# Side-chain recognition of a thioredoxin domain by a minibinder

The target was a thioredoxin domain-containing protein from Campylobacterota.

Target sequence: MISHHFKKTIFFALFLTLSSTSVINAEQFKIYTNYQEALKVAKKSDKKLMMMLHSPHCPWCQRMKKETISQKETQKFINKNYIFVSLNKYTDDYPKKFETNMIPTVFLINSKDEKEIYKMLGFQSVESFIDEVTLAQDL

Starting binder sequence: DEEEELLEHLIEQLLFLEKEIEEKEEEDEKDVIKITIHFQLIIERIQKLIPKLNNKKAQKKVEKIQKSITLKLIYIVWKLN

Modelled complex:
């Protein structure tokens, strides 16, 4: 005869396994402001680098920050595969090859070789941002 | 209004894309795919706004730029083959 205690132990073990695999806390979203620091973190965590170039006197950059980057849905999406760095186009240091005359611009960068995967031009809404990155990130 | 400003910004993105295509001397297959993604997404977003705004001047401008980019892409694809 199999005891009720043995059946309860198996059920409890299976329940704990499912619970421990489903306990996912939302990762805190960090906006890095130094390219080399963000790159180092991206390499260490096996993530890509997402770099936004902006300036203080850019209304579309301000809208992008307020309406898109600040939203929890966007931040959760970015955190899944990226380390996010936000740099002033004119005053912060970043590789010259990423210079651009359109801001905001968001680069998707392979952290291992620093090659551009994709360059997203201008302001994007939450939906547009997620859609465009999803289409482009595996190029 | 906000929709007119957004339309102007999207047109600026399209013009910027056209200029990048003109200035880049050599494109590979990945470059063509990236340009095509940019182009299609910008046009899709513009096409959602134009009917709401009834802006015939903007519509003609977009059509001109769209034709220009399309011809440039056809040429690039022809060169790759």
């Amino acid at each position: 005869m199999i005891s009720h205690h043995f059946k309860k132990t198996i059920f409890f073990a299976l329940f704990l396994t499912l619970s421990s695999t489903s306990v996912i806390n939302a990762e805190q979203f960090k906006i890095y402001t130094n390219y080399q620091e963000a790159l180092k973190v991206a390499k260490k965590s096996d993530k890509k680098l997402m770099m936004m170039l902006h300036s203080p006197h850019c209304p579309w950059c301000q809208r992008m920050k307020k309406e898109t980057i600040s939203q929890k849905e966007t931040q959760k999406f970015i955190n899944k595969n990226y380390i996010f760095v936000s740099l002033n186009k004119y005053t912060d240091d970043y590789p010259k090859k990423f210079e651009t005359n359109m801001i905001p611009t968001v680069f998707l960068i392979n952290s291992k070789d620093e090659k551009e995967i994709y360059k997203m031009l201008g302001f994007q809404s939450v939906e547009s941002f997620i859609d465009e990155v999803t289409l482009a990130q595996d190029l | 209004d906000e929709e007119e400003e957004l339309l102007e910004h999207l047109i600026e993105q399209l013009l910027f894309l056209e200029k990048e295509i003109e200035e880049k001397e050599e494109e590979d297959e990945k470059d063509v795919i990236k340009i095509t993604i940019h182009f299609q997404l910008i046009i899709e977003r513009i096409q959602k706004l134009i009917p709401k705004l009834n802006n015939k001047k903007a519509q003609k401008k977009v059509e001109k730029i769209q034709k220009s980019i399309t011809l440039k892409l056809i040429y690039i694809v022809w060169k790759l083959n």

None of these binders was made or assayed; all structures and effects on binding are computed predictions.

## Helix 2 against the target's helical surface

The I33A/L41F variant was predicted to bind the target better than the starting design. In the binder's helix 2, Ile33 had rested on target Leu139, whereas alanine made no lasting contact. Leu41 had lain against target Glu132 and Leu135, and phenylalanine lay against Asp131 and Glu132. Its broad ring may have covered the nonpolar stems of these acidic side chains, although neither substitution could be credited alone. This variant became the reference, the design against which others were compared.

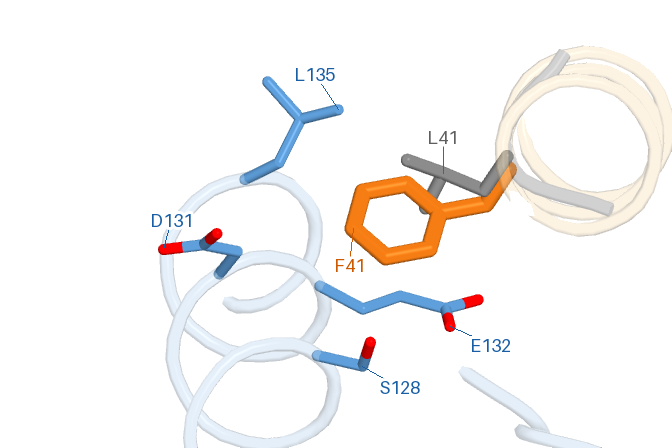
L41F beside target Ser128, Asp131, Glu132 and Leu135, with the old side chain gray, the new one orange and target residues blue. The close-ups each come from a single predicted structure, whose polar contacts are dashed; the text follows the consensus of the predictions, so the two can differ.

## Helix 1 along Trp60, Phe123 and Lys119

Introducing E12Q produced no appreciable shift in predicted binding. Glutamate and glutamine alike only grazed target Met102, so the charge at this helix 1 position probably mattered little. Glu12 was kept.

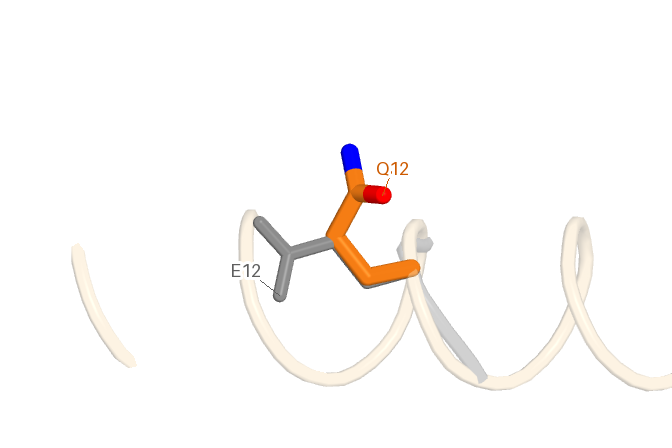
E12Q, with no target residue near enough to be drawn.

For the H9I variant, predicted affinity fell far below that of the reference. Binder His9 had nestled against target Trp60 and Phe123 and hydrogen-bonded to the Phe123 backbone. With isoleucine, the complex could not be modelled reliably. A branched aliphatic side chain offers neither a flat ring nor a hydrogen-bonding group, which may explain the loss. His9 stayed.

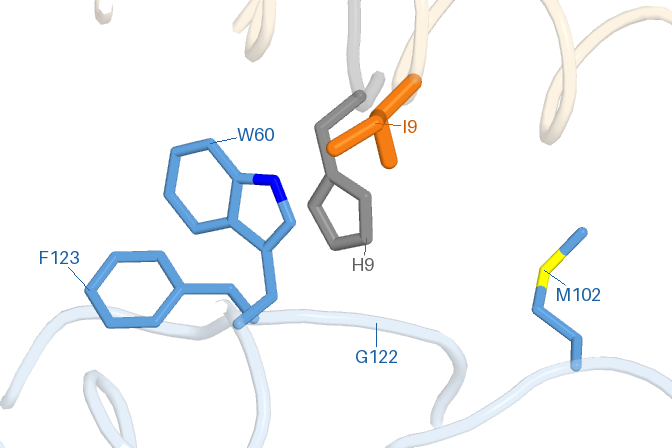
H9I with target Trp60, Met102, Gly122 and Phe123.

The E20L variant was expected to leave the binder much less able to bind the target. Glu20, further along helix 1, had formed a salt bridge with target Lys119, while leucine merely brushed Lys119 and Leu121. A charge pair had apparently been surrendered for almost no nonpolar contact, and glutamate was retained.

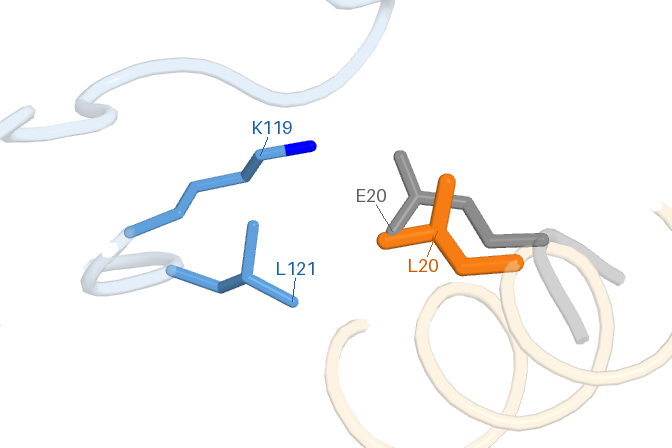
E20L with target Lys119 and Leu121.

Introducing L10H brought an improvement in modelled binding. Leu10 in helix 1 had no persistent partner, and histidine only skimmed target Phe123. Elsewhere, binder Arg45 gained a salt bridge to target Glu132 and lost a hydrogen bond to the Phe123 backbone. The benefit may therefore have been indirect, since the new histidine's own contact explained little. This variant became the reference.

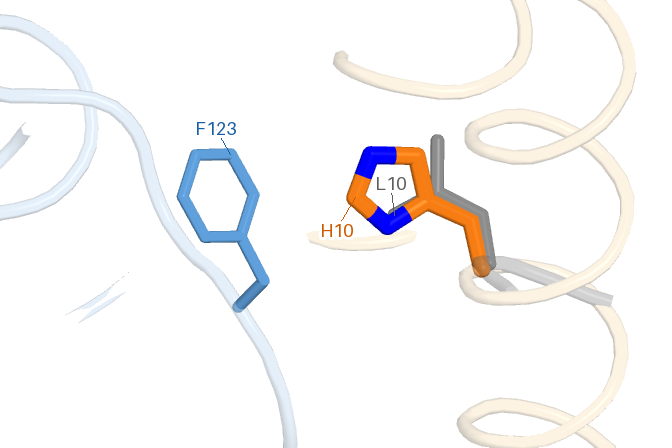
L10H with target Phe123.

## A binder loop and its surroundings

For the N55T variant, computed affinity declined. Neither side chain at this loop position engaged the target, yet binder His38 lost its contact with target Met120 and its hydrogen bond to Glu132. Asparagine adopts turn conformations that β-branched threonine disfavors, so an altered loop was a possible cause. Asn55 was kept.

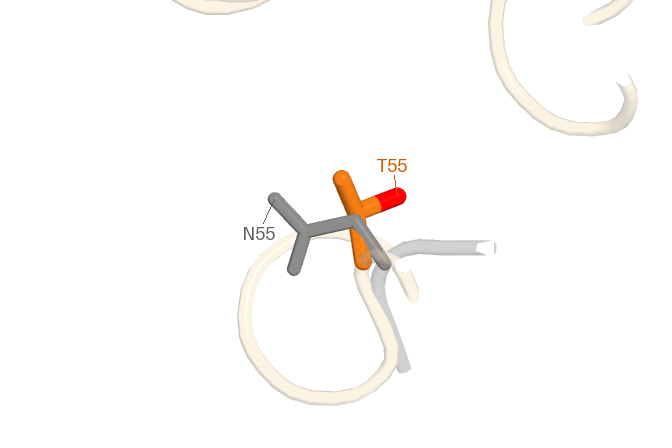
N55T, with no target residue within drawing range.

## The surface from Asn101 to Leu121

The F16V variant was predicted to leave the binder better able to bind. Valine in helix 1 met the same target residues as phenylalanine: Asn101, Met102 and Leu121. Around it, binder Leu17 reached Leu121, while Gln13 and Glu20 gained hydrogen bonds to the backbones of target Phe123 and Asn101, respectively. Although binder Lys34 and Arg45 lost hydrogen bonds, the smaller side chain seemed to let helix 1 settle more snugly. This variant became the reference.

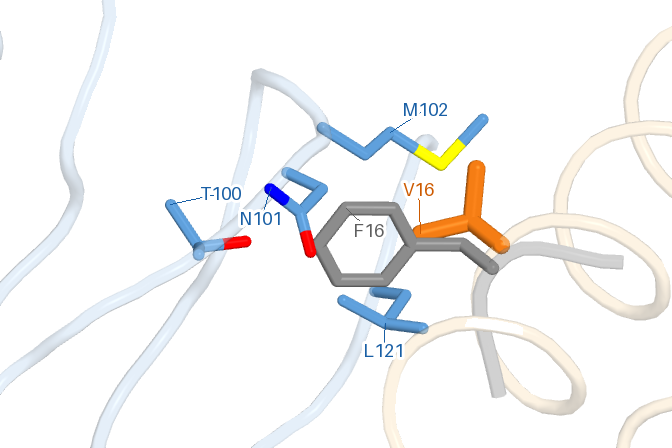
F16V with target Thr100, Asn101, Met102 and Leu121.

Introducing E20Q/K34I led to a decline in predicted binding. Binder Glu20 had paired with target Lys119 and engaged Asn101, whereas glutamine scarcely reached Lys119 and Leu121. In helix 2, Lys34 had made a salt bridge and a backbone hydrogen bond with target Glu116 while lying along Ile117 and Tyr118; isoleucine kept only Tyr118. Lost charge pairing was a plausible cause, consistent with E20L, but the two effects could not be separated. Neither substitution was adopted.

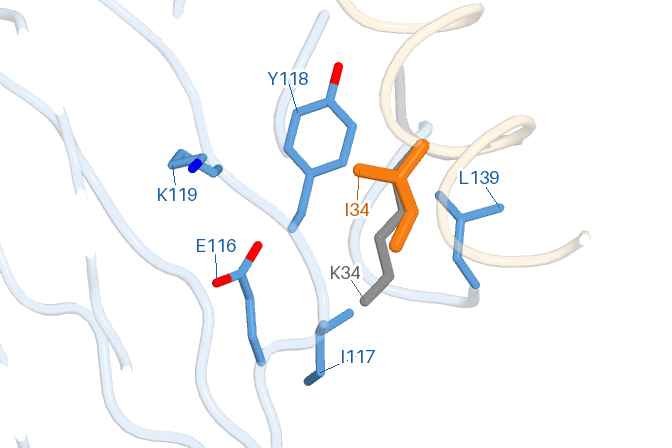
K34I with target Glu116, Ile117, Tyr118, Lys119 and Leu139.

## Helix 3, behind the interface

For the V62G variant, modelled affinity dropped sharply. Position 62 in helix 3 had no lasting target contact with either residue. Nevertheless, binder Gln13, Leu17 and Glu20 lost their packing against target Gly122, Leu121 and Asn101, respectively, while other contacts formed. Glycine favors helices poorly and can leave a cavity, so it may have weakened the fold supporting the binding face. Val62 remained.

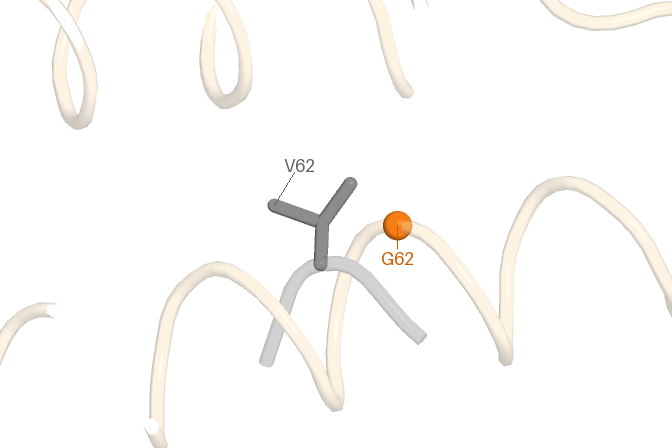
V62G, with the old binder superposed on the new pose and no target residue near enough to be drawn.

## The Tyr118–Glu132 region and the binder positions around it

The R45K variant was expected to bind about as well as the reference. Arg45 in helix 2 had lain against target Ser128, bonded to its backbone and formed a salt bridge with Glu132. Lysine instead hydrogen-bonded to target Gln124. This site seemed to accept alternative arrangements of a long, basic side chain. Arg45 was kept.

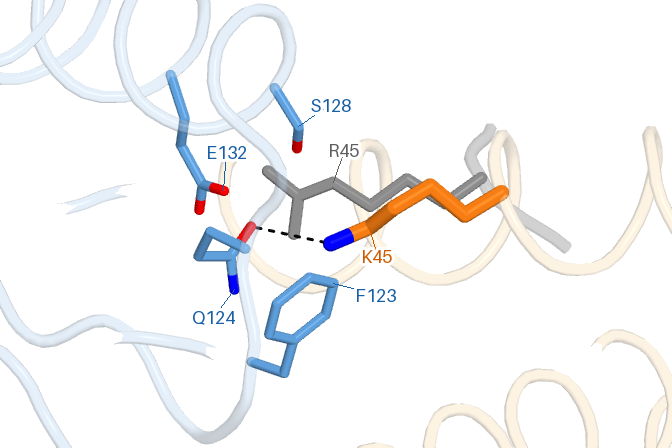
R45K with target Phe123, Gln124, Ser128 and Glu132.

Introducing Q13A/H38Q caused little change in computed binding. Binder Gln13 had touched target Met102, Leu121 and Gly122 and bonded to the Leu121 and Phe123 backbones; alanine retained only Met102. In helix 2, His38 had lain against target Met120 and Leu121, bonding to the Leu121 backbone and to Glu132. Glutamine instead rested on Tyr118 and bonded to the Lys119 backbone. New packing by binder His9, Lys34 and Ile37 may have offset the losses. The reference was unchanged.

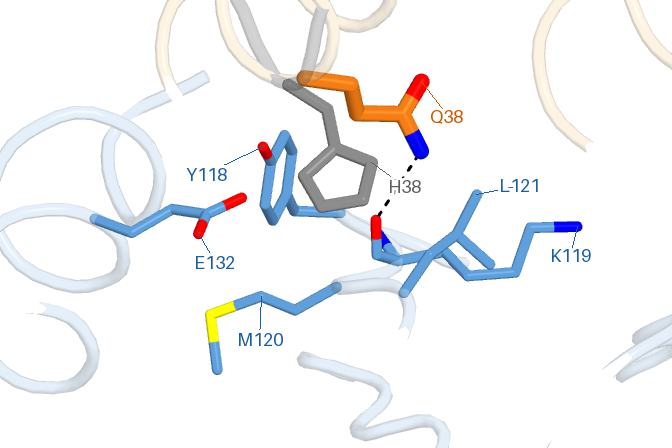
H38Q with target Tyr118, Lys119, Met120, Leu121 and Glu132.

For the H9Y/V16F variant, predicted affinity fell steeply. Tyrosine preserved the contacts of His9 with target Trp60 and Phe123, including the backbone hydrogen bond, and added Gly122. The restored Phe16 met the same partners as valine. However, binder Glu12 lost target Met102, and Gln13 lost both its packing on Leu121 and its bond to the Phe123 backbone. The bulkier rings may have wedged helix 1 out of position. Phe16 had already compared unfavorably with valine, but the share due to tyrosine was not isolated. Both substitutions were discarded.

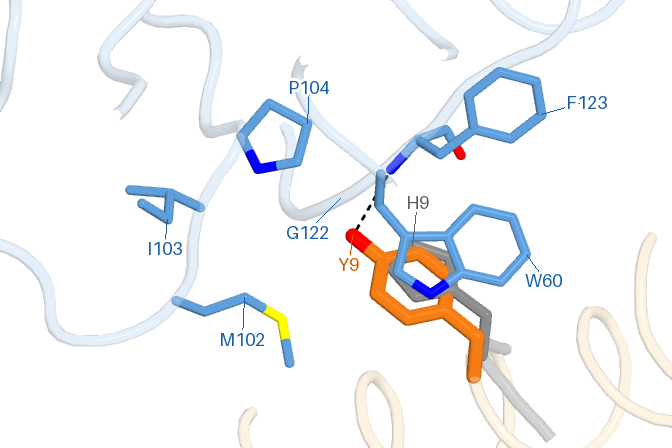
H9Y with target Trp60, Met102, Ile103, Pro104, Gly122 and Phe123.

## Nonpolar patches at the ends of the interface

The L6M/I37L variant was predicted to leave the binder about as able to bind as before. Methionine in helix 1 covered target Trp60 and Phe123 as Leu6 had. In helix 2, leucine kept the contacts of Ile37 with target Tyr118 and Leu135, exchanging Leu139 for Ala136. Both patches appeared to tolerate nonpolar side chains of similar size. Neither substitution was carried forward.

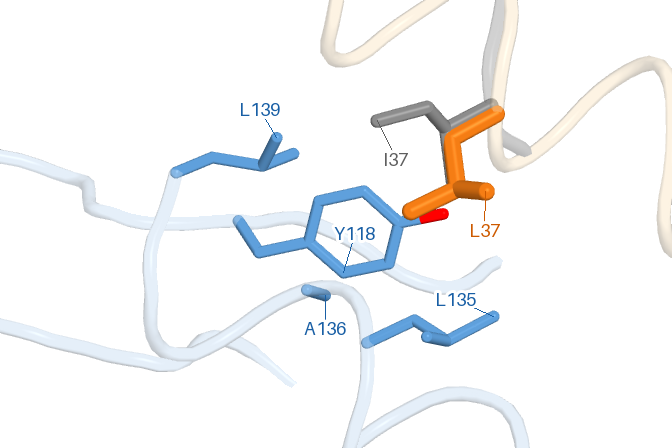
I37L with target Tyr118, Leu135, Ala136 and Leu139.

## Helix 2 and the binder's outer surface

Introducing P51E gave no clear shift in modelled binding. Neither proline nor glutamate at this helix 2 position engaged the target, and the contacts gained by binder His38 and Arg45 brought no evident advantage. Pro51 stayed.

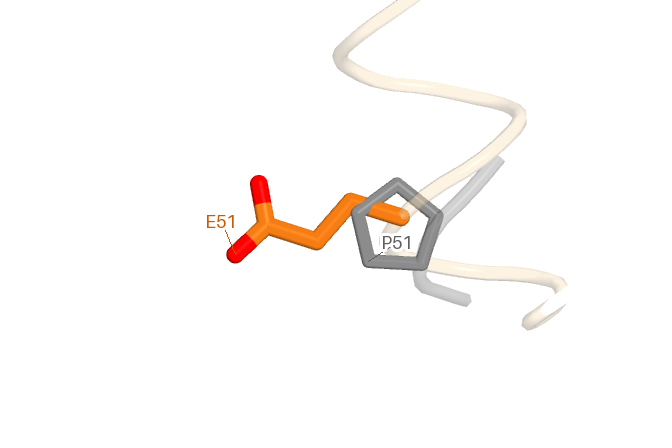
P51E, with no target residue close enough to appear.

For the H38Q variant, predicted affinity stayed level. On its own, glutamine again traded the contacts with target Met120, Leu121 and Glu132 for packing on Tyr118 and a bond to the Lys119 backbone. The binder's main-chain hydrogen bond to Tyr118 persisted. Either polar side chain could apparently find a partner along this target strand, and His38 was retained.

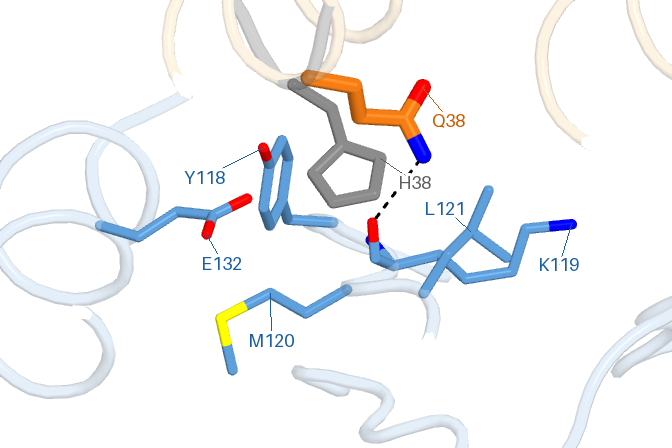
H38Q alone, with target Tyr118, Lys119, Met120, Leu121 and Glu132.

The E18N variant was expected to bind much as the reference did. Neither residue at this helix 1 position made lasting contact with the target, so the lost charge probably had no interfacial role. Glu18 was kept.

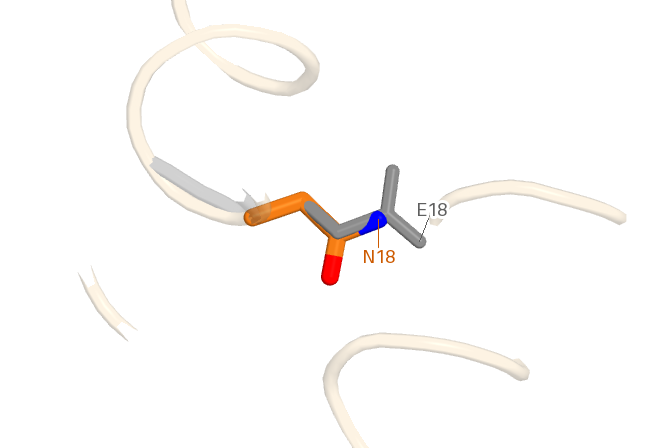
E18N, with no target residue near enough to be shown.

Introducing D28T/H38Q left computed binding essentially unchanged. Binder loop position 28 had no stable target partner as either aspartate or threonine, and Gln38 again favored target Tyr118 and the Lys119 backbone. The resemblance to H38Q alone suggested that D28T added little. Neither was adopted.

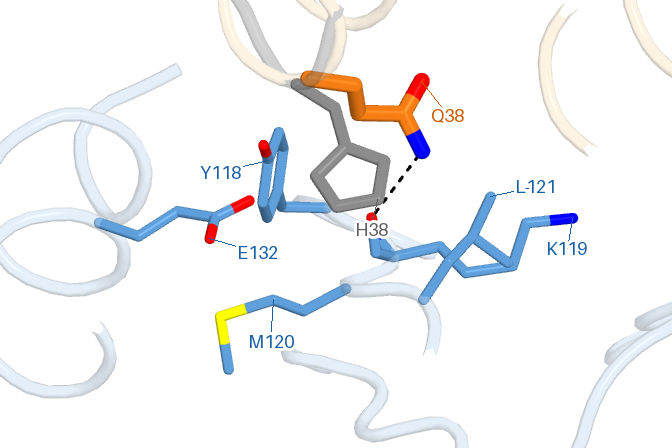
H38Q in the D28T/H38Q variant, with target Tyr118, Lys119, Met120, Leu121 and Glu132.

## What the target asked of a binder

The best design carried L10H/F16V/I33A/L41F. It was predicted to bind far better than the starting design, and its interface was modelled with confidence.

Final binder sequence: DEEEELLEHHIEQLLVLEKEIEEKEEEDEKDVAKITIHFQFIIERIQKLIPKLNNKKAQKKVEKIQKSITLKLIYIVWKLN

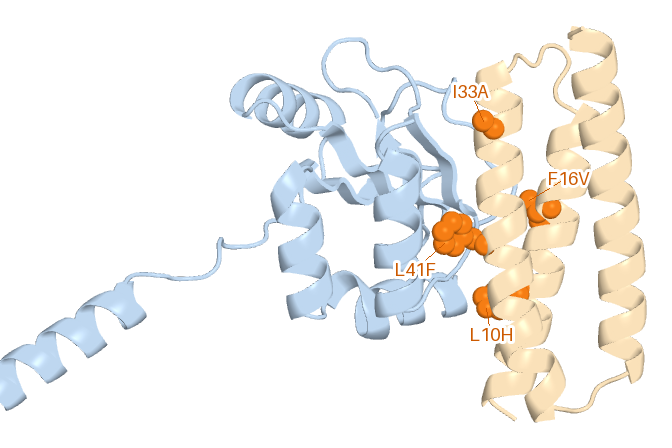
The final complex, with the target pale blue, the binder pale orange and side chains that differ from the start shown as orange spheres.

On binder helix 1, the predictions favored a nonpolar residue at position 6 and histidine at 9 against target Trp60 and Phe123, compact valine at 16 against Asn101, Met102 and Leu121, and glutamate at 20 opposite Lys119. Histidine was also preferred to leucine at 10, for less obvious reasons.

On helix 2, they favored an aliphatic residue at 37 against target Tyr118 and Leu135, histidine or glutamine at 38 along the strand, and accepted either arginine or lysine at 45. Lys34 opposite target Glu116 and Phe41 over Asp131, Glu132 and Leu135 belonged to the preferred interface, though each was varied only alongside another substitution.

The predictions argued against isoleucine at 9, added bulk at 16 (especially with tyrosine at 9), and loss of the charge at 20. They also favored preserving Asn55 and Val62, which appeared to support recognition without touching the target.